The target is the DUF2922 domain-containing protein from Dialister; the sequence shown may be one domain of it.

Target sequence: MAKKLQLVFKTAANTTSTVSIENAKEDLTLDEAKTAAAKILPVLTTKSGVEVISFEKAVLTTTTQEVLE

Starting nanobody, numbered sequentially along the chain: QVQLVESGGGLVQAGGSLRLACIASGRTIKNDFVAWFRQAPGKEREFVAAILAIVGLTYYGESVKGRFTISRDNAKNTVYLQMNRLKPEDTAVYFCAATETVYRLYYKAENWSFWGQGTQVTVSS

Folding the sequences together gives this model.
């Protein structure tokens, strides 16, 4: 099963900036996502140069496939 | 005290593959950024790839995108660099580095706190 983690941040222009991590681990916790977001915030830039100011939410999407028999 | 030890370097023909490992001891690197840098003779250290170990967010230098893959195994306190389709210009000493915090200039070596001794990778024609 593939898991995709999206970390959603708020910008100074009241828009969002999203960091996506493919192949997120199966047992990812909210605390781990929050820790990652705190580490990423100082590195994060936007194309427009607008400052990223806060972490808003984490979204974990799980994709499954089944072979029909 | 954190210690980083690189392994997996060697001589390989162009087009070949190698897998480097960076094994950490003295602290858990799960909450760290871990990177590979490389240095060819007469050149400055060049950023290759980095990973934020806790979630697996990765960054790549332009010259290695699509050919190299950085990964980690937090249970083994280890970070890997899979190097495919190697070219003679990939010849360098490869260094593992780690830091708790990195800013927008993550590709600059001076922003990294802990370093391994390096492992030689030589790609022959």
């Amino acid at each position: 099963m593939a898991k995709k983690l999206q970390l959603v941040f708020k910008t100074a222009a009241n828009t969002t900036s999203t960091v996506s991590i493919e192949n997120a681990k199966e047992d990812l916790t909210l605390d781990e996502a929050k820790t990652a977001a705190a580490k990423i915030l100082p590195v994060l830039t936007t194309k427009s140069g607008v400052e990223v100011i806060s972490f808003e939410k984490a979204v974990l999407t799980t994709t499954t496939q089944e072979v029909l028999e | 005290q954190v210690q980083l030890v690189e392994s997996g370097g060697g001589l390989v023909q162009a087009g070949g593959s190698l897998r480097l490992a960076c094994i950490a001891s003295g602290r858990t690197i799960k909450n760290d950024f871990v990177a590979w840098f490389r240095q060819a003779p007469g050149k400055e250290r060049e950023f290759v790839a980095a990973i934020l170990a806790i979630v697996g967010l990765t960054y790549y230098g332009e010259s290695v995108k699509g050919r190299f893959t950085i990964s980690r195994d937090n249970a083994k306190n280890t970070v890997y660099l899979q190097m495919n389709r190697l070219k003679p210009e990939d010849t360098a000493v490869y260094f593992c580095a780690a830091t708790e915090t990195v800013y927008r200039l993550y590709y600059k070596a001076e922003n990294w706190s802990f370093w391994g001794q390096g492992t030689q990778v030589t790609v022959s024609s």

The structures and binding effects described here come from computation, not experiment, and are best read as reasonable guesses by a structure prediction model.

## p.Asn31Pro

The first mutant carries a single mutation in CDR1 of the binder. In the starting design, the backbone of Asn31 hydrogen-bonds to Lys39, a residue in one of the target's helices. The Asn31 side chain has no listed role in that bond.

The mutation is predicted to diminish binding strongly, so the starting design remains the best design so far. The model does not settle on a trustworthy placement for the mutant, and no replacement contacts can be read from it. A likely reason is that proline, with its rigid ring closed onto the backbone, disturbs the stretch that meets Lys39.

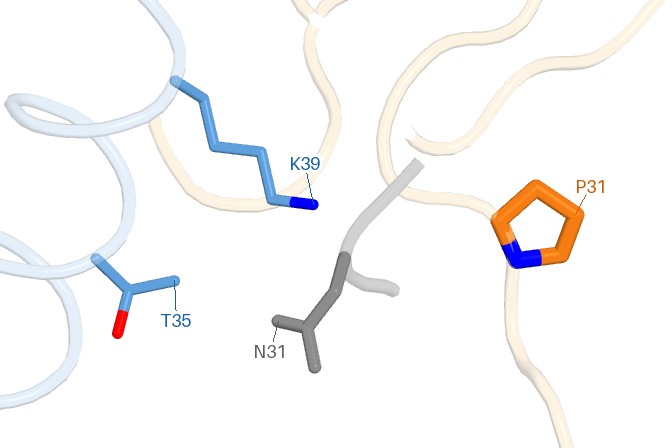
Close-up of p.Asn31Pro laid onto the earlier design's pose, with the old side chain in gray, the new one in orange and target residues Thr35 and Lys39 in blue. The close-ups each come from a single predicted structure, whose polar contacts are dashed; only those that persist from model to model count as bonds in the text.

## p.Gly56Arg/p.Arg104Leu

This mutant joins a CDR2 mutation to one in CDR3. Gly56 of the binder only brushes target Ile21. Arg104 does much more: it packs against target Val43 and Thr45, its side chain hydrogen-bonds to the backbone of Leu44, and it forms a salt bridge with Glu51.

Binding is predicted to fall sharply, and neither mutation is kept. No reliable arrangement emerges for either new side chain. Leucine carries no charge and cannot replace the salt bridge to Glu51, which may explain part of the loss. The bulky, charged arginine at position 56 could also contribute, and this mutant cannot separate the two.

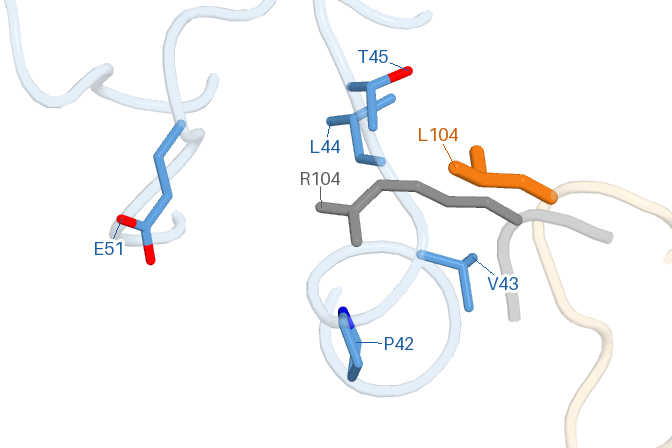
Close-up of p.Arg104Leu with target residues Pro42, Val43, Leu44, Thr45 and Glu51.

## p.Glu100Trp/p.Tyr106Phe

Both mutations lie in CDR3. Glu100 of the binder contacts target Lys39 through a backbone hydrogen bond, while Tyr106 makes only marginal contact with target Val43.

The pair is predicted to diminish binding, and the starting design still stands as the best design so far. The nanobody now sits differently on the target. Trp100 packs against target Lys34 and Phe55 and makes a backbone hydrogen bond to Lys34, whereas Phe106 has no lasting contact. The much larger tryptophan may favor this other placement, but the contributions of the two mutations remain unresolved.

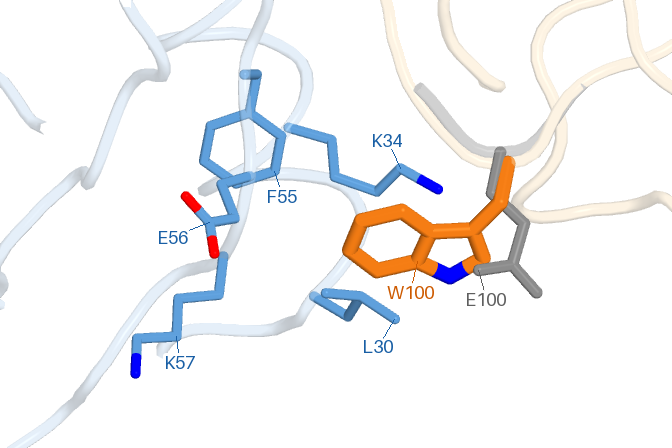
Close-up of p.Glu100Trp, with the old binder laid onto the mutant's pose and target residues Leu30, Lys34, Phe55, Glu56 and Lys57 drawn.

## p.Thr101Glu/p.Val102Leu

Two neighboring CDR3 residues change together. Thr101 of the binder has no steady contact with the target, and Val102 lightly touches target Pro42 and Val43.

This mutant is predicted to boost binding and becomes the best design so far, so Glu101 and Leu102 are carried forward. Leu102 now packs firmly against target Val43, while Glu101 still lacks a steady partner. The larger nonpolar side chain of leucine probably suits the nonpolar valine better, although the benefit cannot be assigned to position 102 alone.

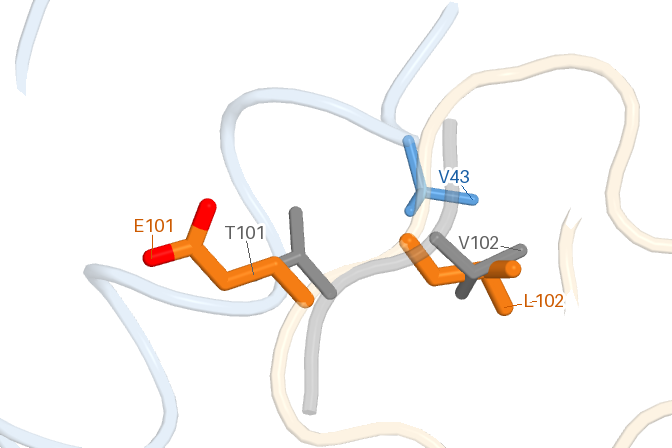
Close-up of p.Thr101Glu/p.Val102Leu with target residue Val43.

## p.Ile54Tyr/p.Tyr103Thr

Here a CDR2 mutation accompanies one in CDR3. Ile54 of the binder packs against target Glu32, Thr35 and Ala36 along a helix. Tyr103 packs against target Pro42.

A large drop in binding is predicted, and the best design so far keeps Ile54 and Tyr103. The mutant's placement is too uncertain for its contacts to be interpreted. Tyrosine is bulkier than isoleucine, and threonine lacks the aromatic ring that rests on Pro42; either change could plausibly hurt, and the two are not separated.

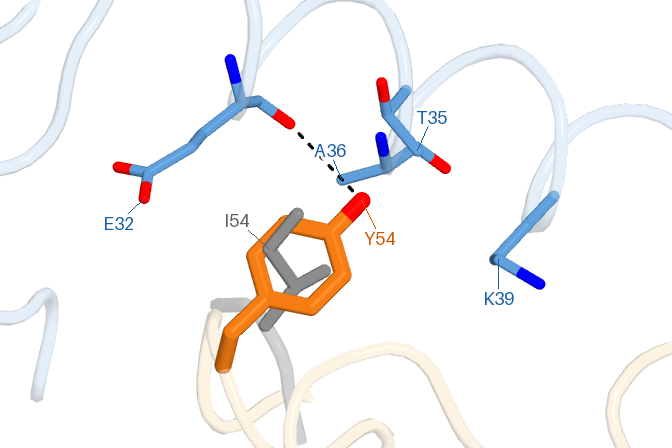
Close-up of p.Ile54Tyr with target residues Glu32, Thr35, Ala36 and Lys39.

## p.Ile54Leu/p.Leu105Asp

Position 54 changes again, this time with a CDR3 partner. Ile54 still packs against target Glu32, Thr35 and Ala36, and Leu105 of the binder has no steady target contact.

Binding is predicted to improve. The mutant becomes the best design so far, and Leu54 and Asp105 are retained. Leu54 keeps all the contacts of isoleucine, and Asp105 gains none. Elsewhere, the Arg104 side chain hydrogen-bonds to the backbone of target Leu44, as it does in the starting design. That bond may help, but the contacts do not show which mutation matters or fully account for the gain.

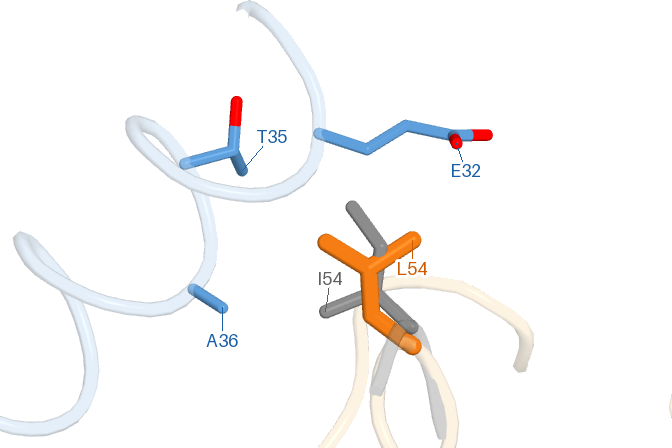
Close-up of p.Ile54Leu with target residues Glu32, Thr35 and Ala36.

## p.Leu52Val

This single CDR2 mutation trims a side chain that packs against target Ala36, Lys39 and Ile40, all on the helical face.

The predicted effect is a severe loss of binding, and Leu52 stays. Val52 still reaches Ile40 but no longer packs against Ala36 or Lys39. The change spreads: Tyr59 and Tyr106 of the binder stop packing against target Val43, and Arg104 loses its hydrogen bond to the backbone of Leu44. Valine is smaller than leucine, so it probably fills this nonpolar contact less well.

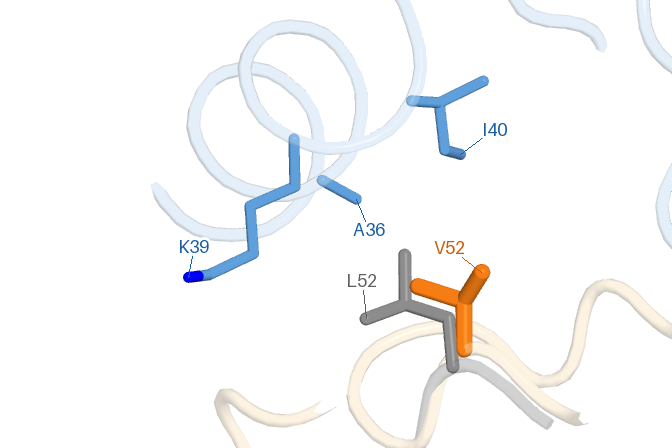
Close-up of p.Leu52Val with target residues Ala36, Lys39 and Ile40.

## p.Phe33Trp

In CDR1, one aromatic residue replaces another. Phe33 of the binder packs against target Lys39.

The model predicts stronger binding, making this mutant the best design so far and carrying Trp33 forward. The new side chain hydrogen-bonds to the backbone of Lys39 and packs against target Ile40 and Val43. Tryptophan is larger than phenylalanine and has a polar group on its ring system, which likely lets it combine nonpolar packing with a hydrogen bond. Because this is the only mutation, the predicted gain belongs to it.

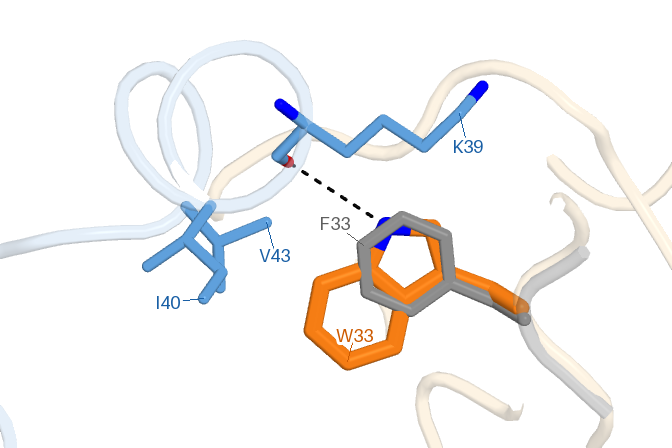
Close-up of p.Phe33Trp with target residues Lys39, Ile40 and Val43.

## p.Tyr59Phe

Tyr59, in CDR2 of the binder, packs against target Val43. This mutation removes its hydroxyl group while keeping the aromatic ring.

Binding is predicted to remain about the same, and the best design so far is not replaced. Phe59 still packs against Val43, which suggests that the ring matters more here than the hydroxyl. Two contacts disappear elsewhere, the Trp33 hydrogen bond to the backbone of Lys39 and the packing of Tyr106 on Val43, yet the predicted outcome barely registers their absence.

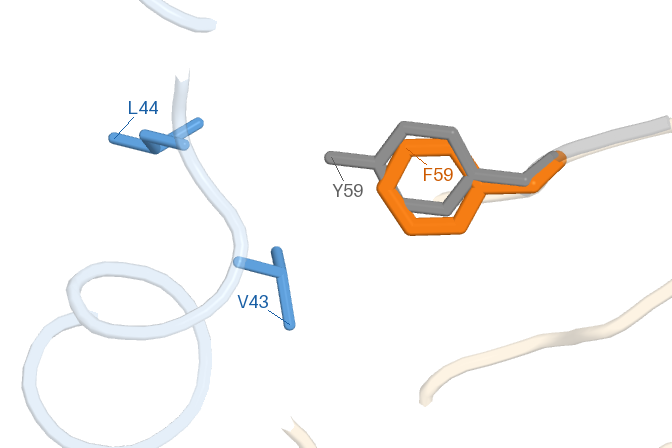
Close-up of p.Tyr59Phe with target residues Val43 and Leu44.

## p.Trp33Arg/p.Leu57Val

One mutation falls in CDR1 and the other in CDR2. Trp33 of the binder hydrogen-bonds to the backbone of target Lys39 and packs against Ile40 and Val43. Leu57 packs against target Val19, Ile21 and Ile40, bridging strand and helix.

Together they are predicted to diminish binding greatly, and both original residues remain. The mutant has no dependable pose. Arginine brings positive charge close to Lys39 and gives up an aromatic surface, a plausible source of trouble. The smaller valine at position 57 may add to it, but its own effect is unknown.

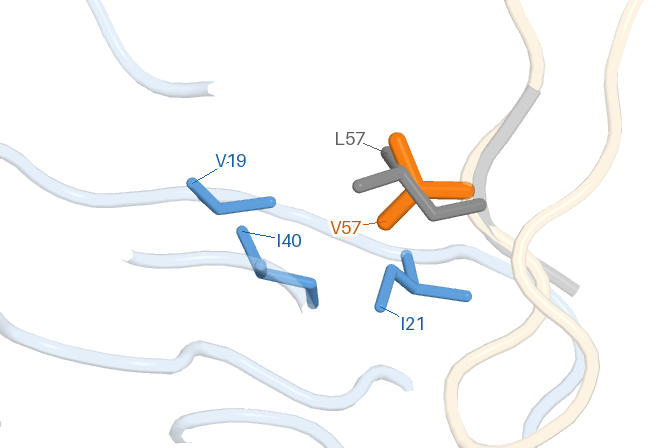
Close-up of p.Leu57Val laid onto the earlier design's pose, with target residues Val19, Ile21 and Ile40.

## p.Val55Ala

Val55, in CDR2 of the binder, packs against target Leu5, Ile21 and Ala36. The mutation shortens this nonpolar side chain.

A marked loss of binding is predicted, so Val55 is kept. The mutant adopts a different pose, in which Ala55 contacts target Asp31 through a backbone hydrogen bond and the former nonpolar packing is gone. Alanine's small side chain probably offers too little surface to hold the original arrangement.

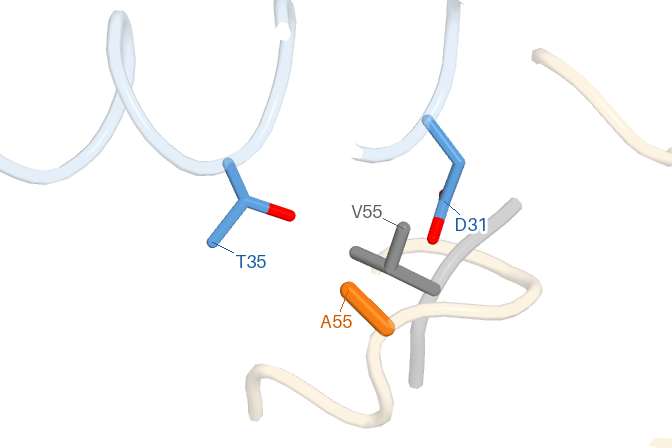
Close-up of p.Val55Ala, with the old binder laid onto the mutant's pose and target residues Asp31 and Thr35 drawn.

## p.Leu54Arg

Position 54 in CDR2 is now tested alone. Leu54 of the binder packs against target Glu32, Thr35 and Ala36.

The mutation is predicted to weaken binding severely, and the best design so far retains leucine. The pose shifts, and Arg54 packs against target Asp31 instead. Although acidic residues lie nearby, a long, charged side chain appears to be a poor substitute for compact nonpolar packing at this spot.

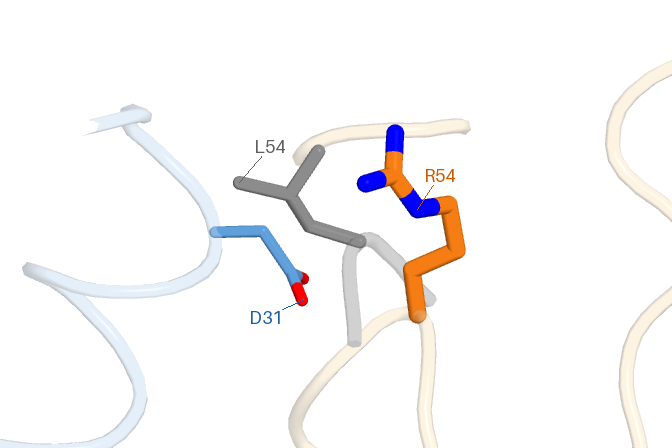
Close-up of p.Leu54Arg, with the old binder laid onto the mutant's pose and target residue Asp31 drawn.

## p.Leu52Arg/p.Arg104Trp

This mutant alters CDR2 and CDR3. Leu52 of the binder packs against target Ala36, Lys39 and Ile40. Arg104 packs against Val43 and Thr45, hydrogen-bonds to the backbone of Leu44, and forms a salt bridge with Glu51.

Predicted binding drops steeply, and neither mutation is adopted. Again the model offers no firm placement. Arg52 would put a positive charge near target Lys39, while Trp104 would remove the charge that pairs with Glu51. Both are reasonable suspects, and their shares cannot be divided.

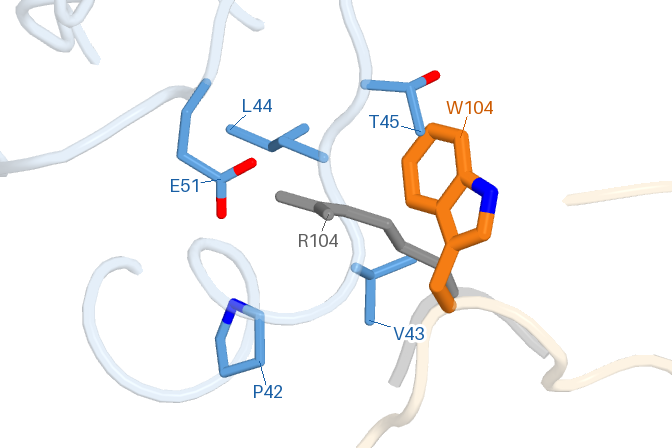
Close-up of p.Arg104Trp laid onto the earlier design's pose, with target residues Pro42, Val43, Leu44, Thr45 and Glu51.

## p.Tyr103Phe

Tyr103, in CDR3 of the binder, packs against target Pro42. As at position 59, the mutation keeps the ring and removes the hydroxyl.

Little change in binding is predicted, and Tyr103 stays in the best design so far. Phe103 packs against Pro42 just as tyrosine does. The aromatic ring therefore seems sufficient for this contact, with the hydroxyl adding little.

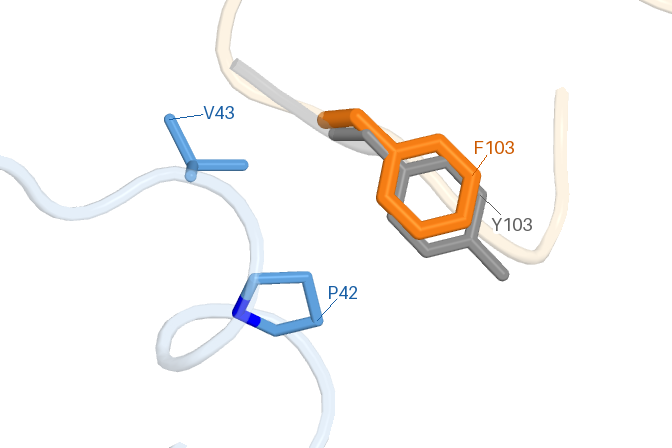
Close-up of p.Tyr103Phe with target residues Pro42 and Val43.

## p.Leu52Val/p.Tyr106Leu

The valine mutation at position 52 returns, now beside Trp33 and paired with a CDR3 change. Leu52 packs against target Ala36, Lys39 and Ile40, and Tyr106 of the binder packs against Val43.

The double mutant is predicted to diminish binding and is not carried forward. Val52 again keeps only Ile40, and Leu106 has no steady contact. Trp33 gains packing against Lys39, but Tyr59 and Arg104 lose theirs on Val43, and Arg104 also loses its hydrogen bond to the backbone of Leu44. The smaller valine likely contributes, as it does when tested alone, while the effect of Leu106 remains open.

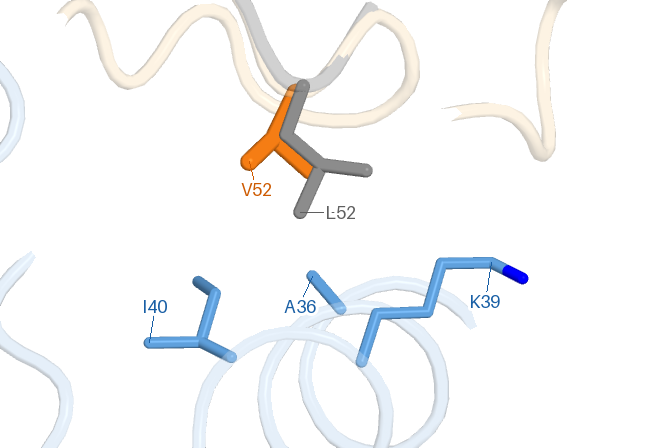
Close-up of p.Leu52Val with target residues Ala36, Lys39 and Ile40.

## p.Trp33Phe/p.Leu102Gly

This mutant restores the original CDR1 phenylalanine and strips the side chain from a CDR3 position. Trp33 hydrogen-bonds to the backbone of target Lys39 and packs against Ile40 and Val43; Leu102 packs against Val43.

Binding is predicted to decline substantially, and Trp33 and Leu102 remain. Phe33 packs only against Lys39, and Gly102 hardly meets Val43. Tyr59 also loses Val43, Tyr103 loses Pro42, and Arg104 loses its hydrogen bond to the backbone of Leu44. Less nonpolar surface around Val43 probably weakens the interface, though the two mutations act together here.

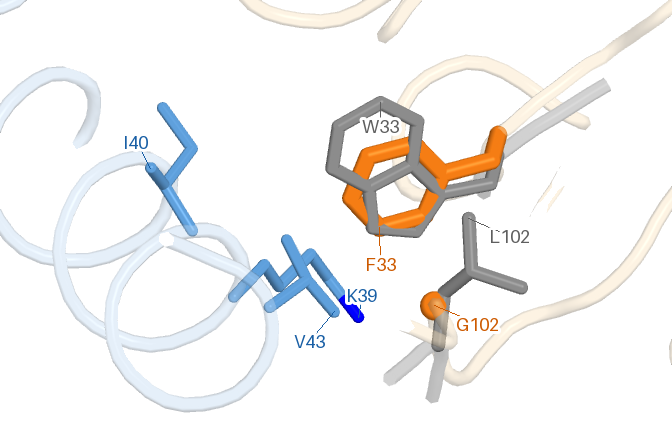
Close-up of p.Trp33Phe/p.Leu102Gly with target residues Lys39, Ile40 and Val43.

## p.Asn31Lys/p.Leu102Ile

Position 31 in CDR1 and position 102 in CDR3 change together. Asn31 makes a backbone hydrogen bond to target Lys39, and Leu102 packs against Val43.

The predicted result is roughly neutral, so the best design so far is unchanged. Lys31 preserves the backbone bond, and Ile102 preserves the packing. Lys30 of the binder gains a salt bridge with target Glu32 but also lies near the like-charged Lys25, while Glu101 pairs with Lys39. In exchange, Trp33 loses its hydrogen bond to the Lys39 backbone and its packing on Val43. These gains and losses may roughly cancel.

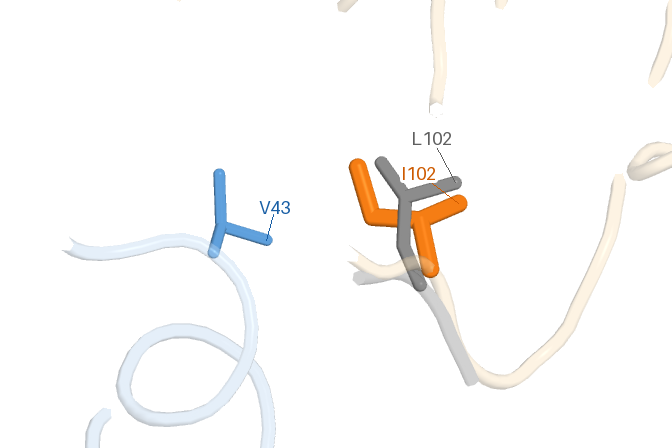
Close-up of p.Leu102Ile with target residue Val43.

## p.Leu52Val/p.Gly56Arg

Two CDR2 mutations are combined. Leu52 packs against target Ala36, Lys39 and Ile40, while Gly56 only grazes Ile21.

Binding is predicted to suffer heavily, and both original residues are kept. No convincing pose is available to reveal new contacts. The loss of leucine's bulk at position 52 is a likely contributor, given the single mutant. Arginine at position 56 may add a further penalty, but it is never tested alone.

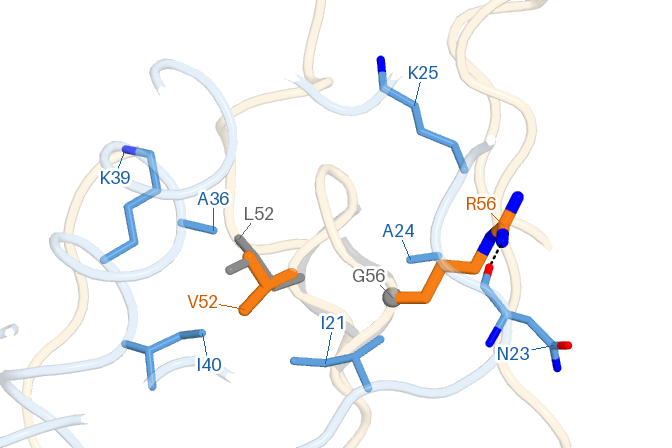
Close-up of p.Leu52Val/p.Gly56Arg with target residues Ile21, Asn23, Ala24, Lys25, Ala36, Lys39 and Ile40.

## Final design

The best design overall is the p.Phe33Trp mutant, which also carries p.Ile54Leu, p.Thr101Glu, p.Val102Leu and p.Leu105Asp. It is predicted to bind far better than the starting nanobody.

Final nanobody sequence: QVQLVESGGGLVQAGGSLRLACIASGRTIKNDWVAWFRQAPGKEREFVAAILALVGLTYYGESVKGRFTISRDNAKNTVYLQMNRLKPEDTAVYFCAATEELYRDYYKAENWSFWGQGTQVTVSS

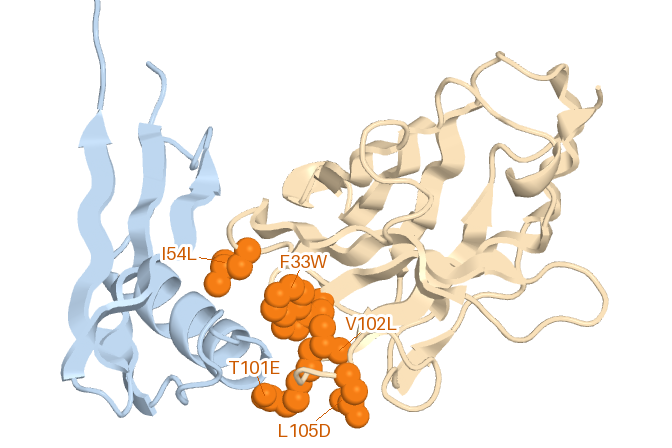
The whole final complex, with the target in pale blue, the binder in pale orange and the side chains that differ from the start shown as orange spheres.

## What this target wants from a binder

The predictions favor a nonpolar CDR2 surface against the target's helix and adjoining strands. Leucine is the best residue tried at position 52, where valine alone is costly. Position 54 favors a compact aliphatic side chain and disfavors arginine; position 55 favors valine over alanine. Leu57 also packs in this region, but its replacement is tested only in company.

Around target Lys39 and Val43, tryptophan at position 33 is favored over phenylalanine. Position 31 appears to need a backbone that can maintain its hydrogen bond, so proline is best avoided. Leucine or isoleucine fits position 102, and an aromatic ring suffices at positions 59 and 103.

Arg104 is worth keeping for its charge pairing with Glu51, although both replacements are tested alongside other mutations. The same caution applies to avoiding arginine at position 56, and to keeping Glu100 and Tyr106. Overall, the predictions favor well-filled nonpolar contacts, with charge reserved for places where the target offers a partner.